Mutations in a minibinder against a SPOR domain-containing protein

The target is a SPOR domain-containing protein from Archangiaceae.

Target sequence: MSNRAALLLCVLLSFGCNAPGPGNEQEQSALTRQFIRVTKEVPAFGGVTREDGAWVVSLLDPEQRESAEARLRDIFEEDAAHISVRVRAPRGSASEQMKEAARDVLGVPGVGTLDFDETTGYLRVGLVEVETLESAQARLDTLGIPRDQVLFQAEAPIVAR

Starting binder sequence: SEDIDVTVEVKKDGRTVTVTLSVESPKGRTYLYFDFESEDEEETEEEIRRKLELVLRVPDEEFARGIQEALREQGYNVTVTPLPDGTYEIEIQ

Every structure and binding effect here comes from a prediction model, so treat each as a plausible estimate, not a measurement.

What happens when the binder has glutamate in place of Asp35 and tyrosine in place of Phe36? The variant is a far better predicted binder and becomes the working design. Both positions are in the binder's third strand. Phe36 only grazes the target's Leu9, and neither new residue makes a lasting contact. The binder shifts, however: its Phe34 and Leu54 settle against the target's Ala160, and its Glu53 forms a backbone hydrogen bond with the target's Arg161. The benefit may come from this hold on the target's C-terminal tail, though neither mutation can be credited alone.

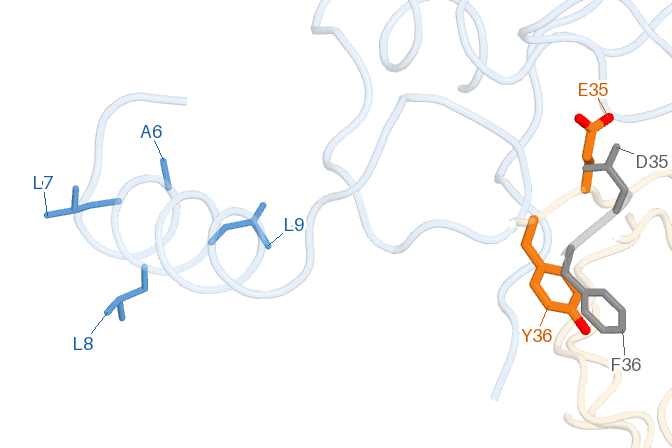
Glutamate in place of Asp35 and tyrosine in place of Phe36, with old side chains gray, new ones orange and the target's Ala6 to Leu9 blue. Here and below, any dashes link polar atoms that lie close in one sampled model; the text goes by what most predictions agree on, which may be fewer bonds.

How does glutamine in place of the binder's Leu32 fare? It is a large predicted loss. In the third strand, leucine rests against the target's Thr113. Glutamine keeps that contact, adds a hydrogen bond to it and reaches the target's Leu9. But the binder moves, and its Glu9, Tyr31 and Val55 lose contacts with the target's Arg103, Leu114 and Arg161, respectively. An extra hydrogen bond need not improve an interface, and this position may prefer a less polar side chain.

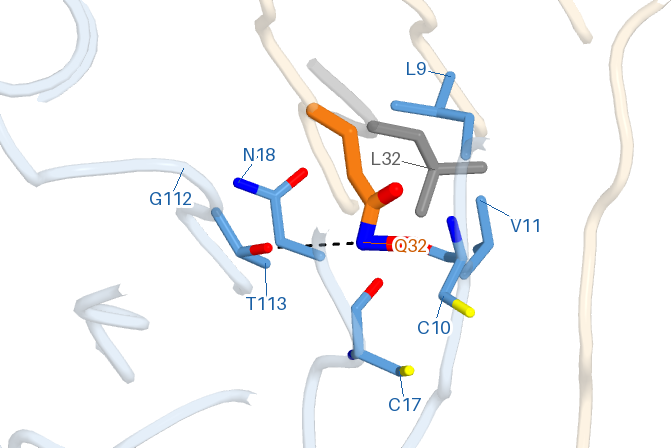
Glutamine in place of Leu32, with the old binder laid onto the new pose near the target's Leu9, Gly112 and Thr113.

What about tyrosine in place of Leu54, in the binder's fourth strand? This variant is predicted to bind more weakly. Tyrosine lies against the target's Ala160 just as leucine does, but the pose changes and the backbone hydrogen bond between the binder's Val55 and the target's Val159 disappears. The larger ring may push the two backbones out of alignment.

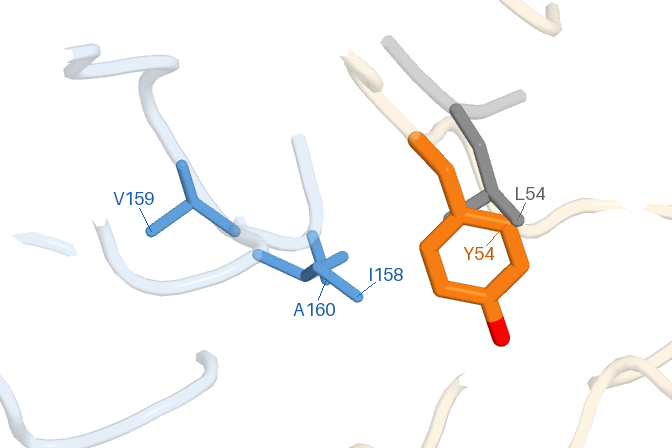
Tyrosine in place of Leu54, beside the target's Ile158, Val159 and Ala160.

How does the binder respond to isoleucine in place of Tyr31 together with arginine in place of Glu53? It comes out far behind in the prediction. Tyr31, in the third strand, nestles among the target's Arg103, Leu106, Leu114 and Phe116, while the binder's loop residue Glu53 bonds to the backbone of the target's Arg161. The variant cannot be placed reliably on the target, so its contacts are unknown. Losing the aromatic ring is a plausible cause, but the charge reversal could also contribute.

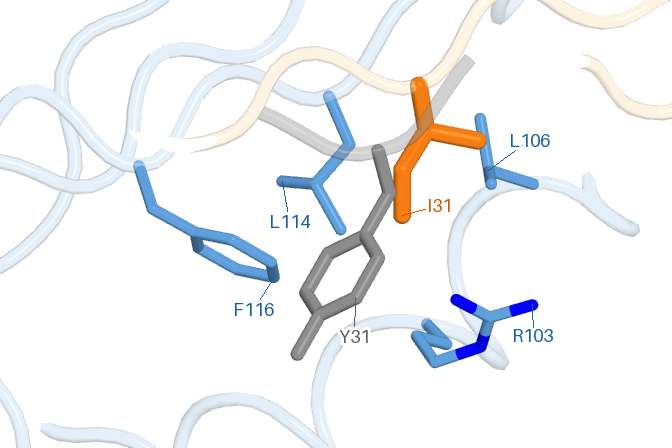
Isoleucine in place of Tyr31, with the target's Arg103, Leu106, Leu114 and Phe116.

What does tyrosine in place of the binder's Gly28 do? It makes a much poorer predicted binder, with no dependable binding arrangement. Gly28 begins the third strand and only brushes the target's Phe116 and Glu118. Glycine fits tight spaces and allows backbone angles that other residues resist, and either property could matter here. A residue with little contact is not necessarily free to change.

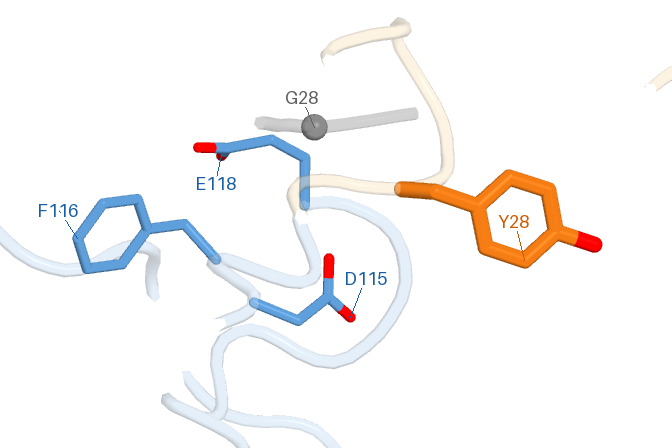
Tyrosine in place of Gly28, with the variant laid onto the earlier design's pose beside the target's Asp115, Phe116 and Glu118.

Where does leucine in place of the binder's Arg29 leave things? Predicted binding is about the same, and the working design keeps arginine. This third-strand residue forms a salt bridge with the target's Glu96, which leucine cannot make. Despite a shift in pose, leucine still leans on the target's Phe116 and keeps the backbone hydrogen bond to it. The salt bridge therefore seems dispensable, at least when those contacts survive.

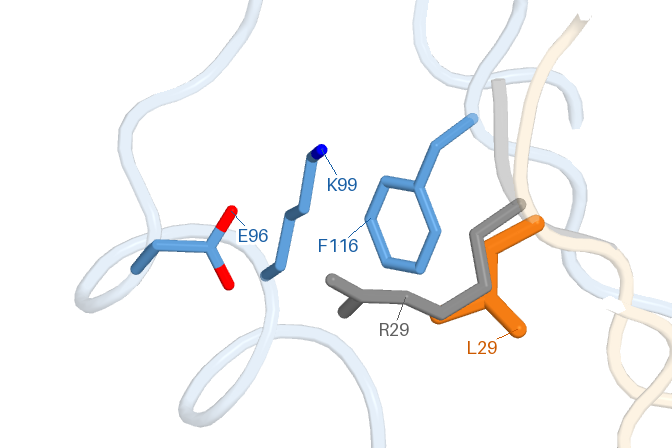
Leucine in place of Arg29, near the target's Glu96, Lys99 and Phe116.

What if the binder carries lysine in place of Arg29 and glutamine in place of Tyr31? The predicted loss is large, and no trustworthy pose emerges. Lysine preserves the positive charge that pairs with the target's Glu96, whereas glutamine replaces the ring lying against the target's Leu106, Leu114 and Phe116 with a flexible, polar group. Since position 29 tolerates leucine, suspicion falls mainly on position 31, although this pair cannot settle the matter.

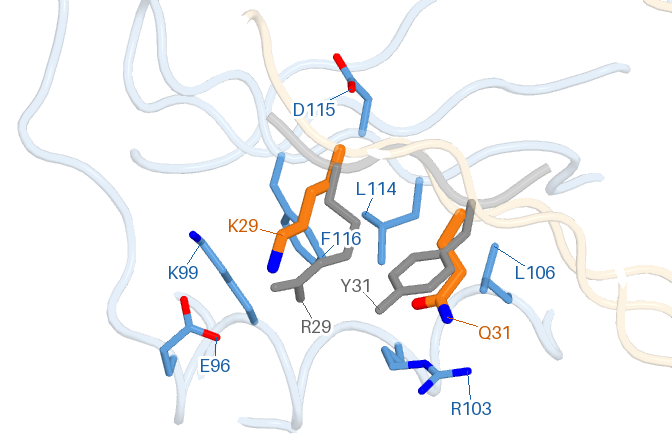
Lysine in place of Arg29 and glutamine in place of Tyr31, laid onto the earlier design's pose near the target's Glu96, Arg103, Leu106 and Phe116.

How does proline in place of the binder's Leu54 compare? It is a poorer predicted binder than the working design. Leucine's contact with the target's Ala160 goes, and proline makes no stable replacement. The binder repositions, bringing its Phe63 and Ile67 against the target's Ile158 while giving up packing on the target's Asp115 and Thr119. Proline restricts the backbone and lacks an amide hydrogen, so it may distort the fourth strand. Like tyrosine, it seems to fit the target's tail less well than leucine.

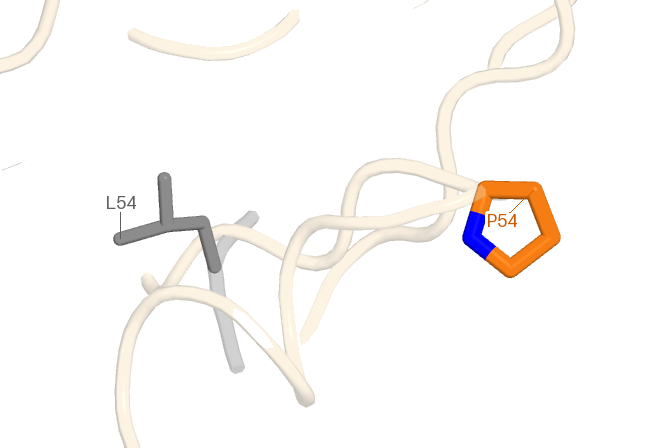
Proline in place of Leu54, with the old binder laid onto the new pose and no target residue close enough to draw.

What comes of alanine in place of Leu32 plus arginine in place of Leu56 on the binder? The pair is predicted to bind more weakly. Alanine hardly reaches the target's Thr113. Leu56, in the fourth strand, lies against the target's Ile158, but arginine instead hydrogen bonds to Thr113 and forms salt bridges with the target's Asp115 and Glu155. As the binder moves, its Lys27 lets go of the target's Glu118 and Thr119. The new polar contacts apparently do not repay what is lost, though the two mutations cannot be judged separately.

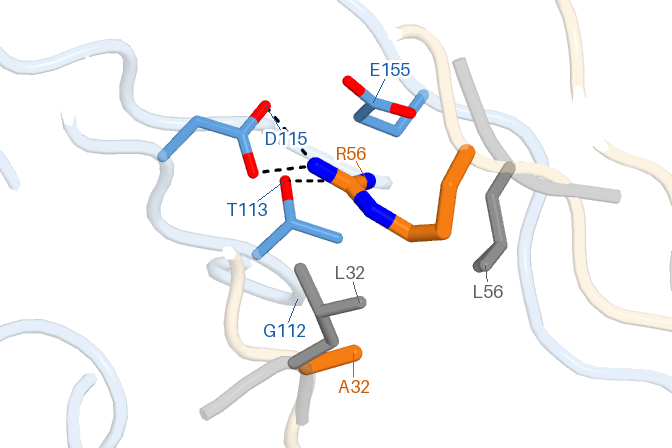
Alanine in place of Leu32 and arginine in place of Leu56, with the old binder laid onto the new pose near the target's Thr113, Asp115 and Glu155.

And tyrosine in place of Lys27, in the loop before the binder's third strand? It comes out behind in the prediction. Tyrosine retains lysine's contacts with the target's Glu118 and Thr119 and adds one with Arg4. Elsewhere, the binder picks up Val11, Leu13 and Phe15 near the target's N-terminus and loses contacts with Ala160 and Arg161 at the other end. That exchange suggests the C-terminal tail is the more valuable partner.

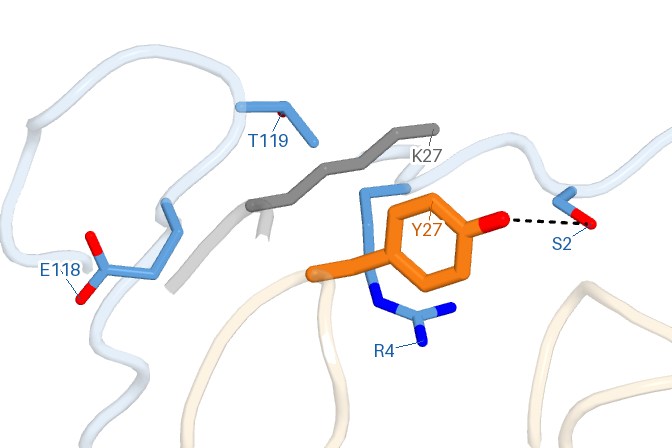
Tyrosine in place of Lys27, among the target's Ser2, Arg4, Glu118 and Thr119.

What is the effect of alanine in place of the binder's Tyr33, combined with arginine in place of Glu53? The variant is predicted to bind far more weakly. In the third strand, alanine still touches the target's Leu106 and bonds to the backbone of Gly112, but offers much less surface. The binder's Arg53 leaves the target's Arg161 for Phe15, and the fourth strand loses its hold on the target's Ile158, Val159 and Ala160. Releasing the tail again accompanies a loss, and either mutation could be responsible.

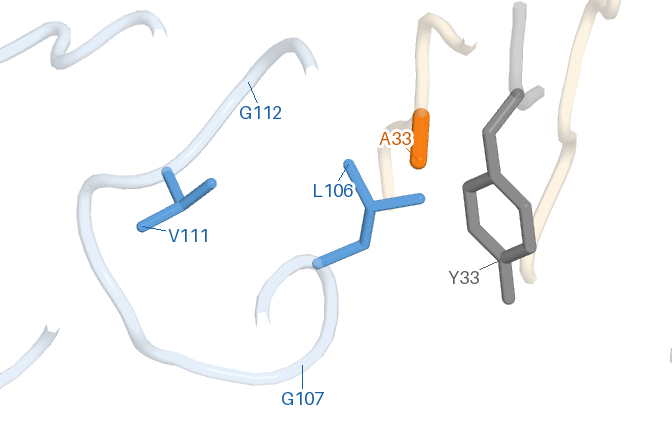
Alanine in place of Tyr33, beside the target's Leu106, Gly107, Val111 and Gly112.

How does the binder do with proline in place of Glu2? The prediction is essentially unchanged, and the mutation is not carried forward. This position lies in a loop at the binder's N-terminus, where neither residue makes sustained contact with the target, so there is probably little to disturb.

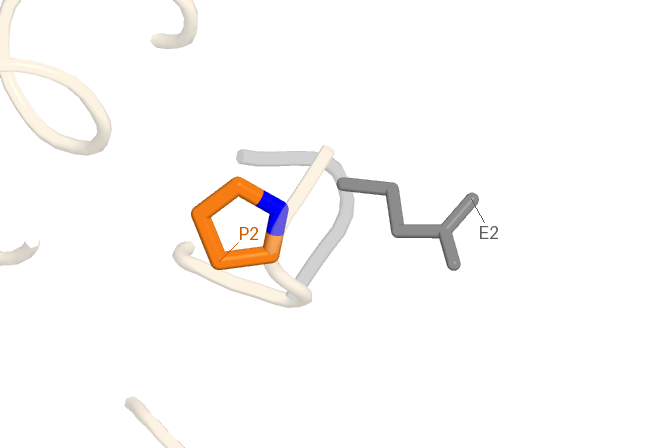
Proline in place of Glu2, with no target residue near enough to be shown.

What happens with serine in place of the binder's Tyr31? This is a much poorer predicted binder, and its position on the target becomes uncertain. Serine has a hydroxyl, as tyrosine does, but cannot span the patch formed by the target's Arg103, Leu106, Leu114 and Phe116. Here the mutation stands alone, so replacing Tyr31 is enough to cause the loss. The isoleucine and glutamine variants fit the same inference, that this patch needs a broad ring.

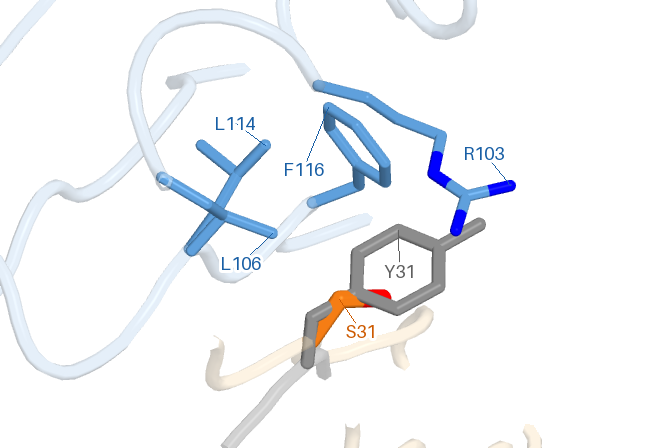
Serine in place of Tyr31, laid onto the earlier design's pose with the target's Arg103, Leu106, Leu114 and Phe116.

What about tyrosine in place of the binder's Leu32? It is a predicted gain and joins the working design. Both side chains rest on the target's Thr113, so the contacts alone do not explain the difference. Given the losses with glutamine and with the alanine-containing pair, a reasonable guess is that a large, mostly nonpolar side chain covers this surface best.

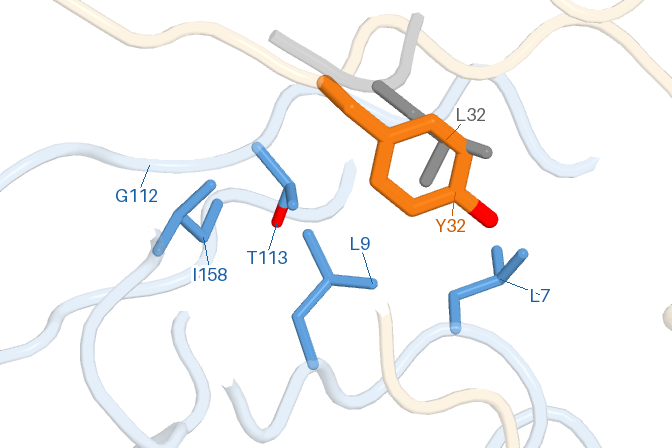
Tyrosine in place of Leu32, near the target's Leu7, Leu9, Thr113 and Ile158.

How does glutamate in place of Arg57, in the binder's fourth strand, turn out? The variant is predicted to bind more tightly and becomes the working design. Arginine puts a positive charge near the target's Lys40, which is also positive. Glutamate forms a salt bridge with that lysine and touches the target's Ala156, while the binder's Glu53 gains a salt bridge with the target's Arg161. Turning repulsion into attraction is the likeliest explanation.

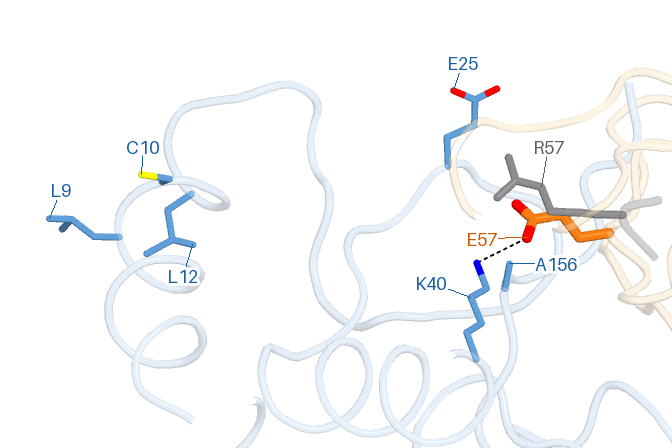
Glutamate in place of Arg57, with target residues including Glu25, Lys40 and Ala156.

What follows from isoleucine in place of Thr30 and glutamate in place of Tyr33, both in the binder's third strand? The variant falls far behind in the prediction. Isoleucine still touches the target's Asp115 but lacks the hydroxyl that lets threonine hydrogen bond to it. Glutamate keeps the backbone bond to the target's Gly112, yet puts a charge beside the target's nonpolar Leu106. The pose also shifts, separating the binder's Glu57 from the target's Ala156. Both mutations look like chemical mismatches, and their shares of the loss are unknown.

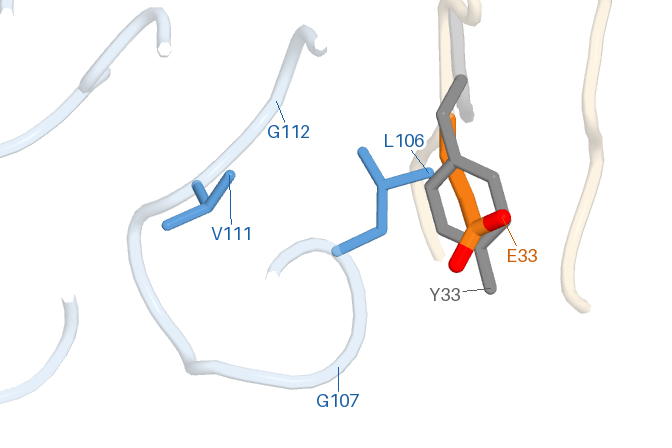
Glutamate in place of Tyr33, next to the target's Leu106, Gly107, Val111 and Gly112.

What does isoleucine in place of Ser22, in the binder's second strand, bring? It comes out ahead in the prediction and is kept. Serine has no persistent target contact, and isoleucine only skims the target's Arg103. Elsewhere, the binder's Glu9 forms a salt bridge with Arg103, its Leu54 meets the target's Ile158, and its Glu53 trades the salt bridge with Arg161 for packing. Isoleucine favors strand conformations, so it may help indirectly by steadying the binder's sheet.

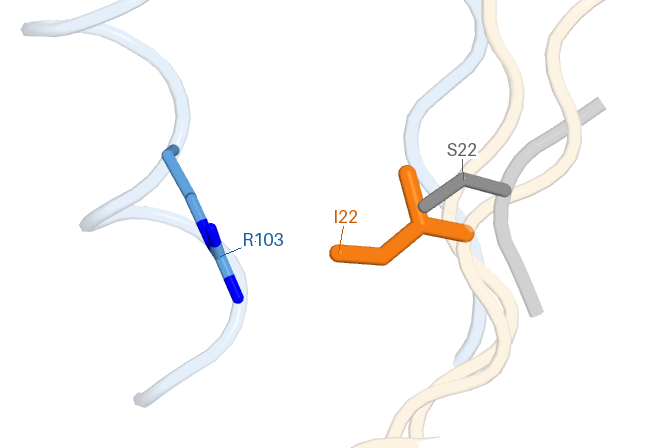
Isoleucine in place of Ser22, with the target's Arg103.

This last variant is the best overall. It carries Ile22, Tyr32, Glu35, Tyr36 and Glu57, has a confidently modelled interface, and is a far better predicted binder than the starting design.

Final binder sequence: SEDIDVTVEVKKDGRTVTVTLIVESPKGRTYYYFEYESEDEEETEEEIRRKLELVLEVPDEEFARGIQEALREQGYNVTVTPLPDGTYEIEIQ

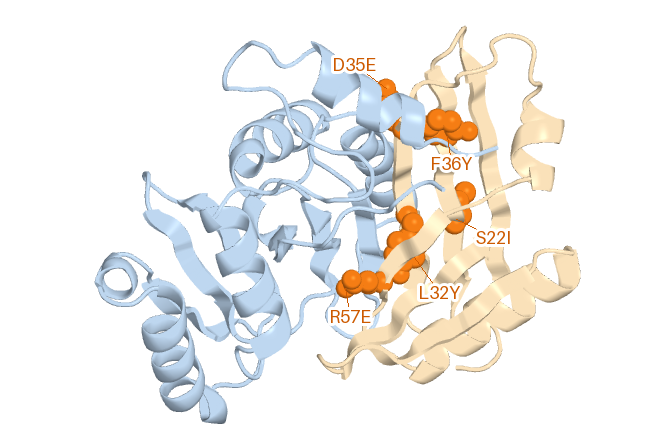
The final complex, with the target pale blue, the binder pale orange and the side chains that differ from the start as orange spheres.

For this target, the predictions favor a binder whose third strand and preceding loop pair, backbone to backbone, with the target's Gly112, Leu114, Phe116 and Glu118. The clearest side-chain requirement is the binder's Tyr31, whose ring covers the patch around the target's Leu106 and Phe116. Nearby on the binder, they favor lysine over tyrosine at 27, glycine at 28 and a large, mostly nonpolar residue at 32, while 29 accepts arginine or leucine. Thr30 and Tyr33 look worth keeping, although the evidence comes only from paired mutations.

The predictions also favor a second hold, between the binder's fourth strand and the target's tail from Ile158 to Arg161, with leucine at binder position 54 and an acidic residue at 57 facing the target's Lys40. Isoleucine at 22 and the Glu35 and Tyr36 pair appear to help indirectly. They disfavor removing the ring at 31, adding bulk at 28, placing glutamine at 32 or tyrosine or proline at 54, and gaining new contacts at the expense of either stretch of backbone pairing.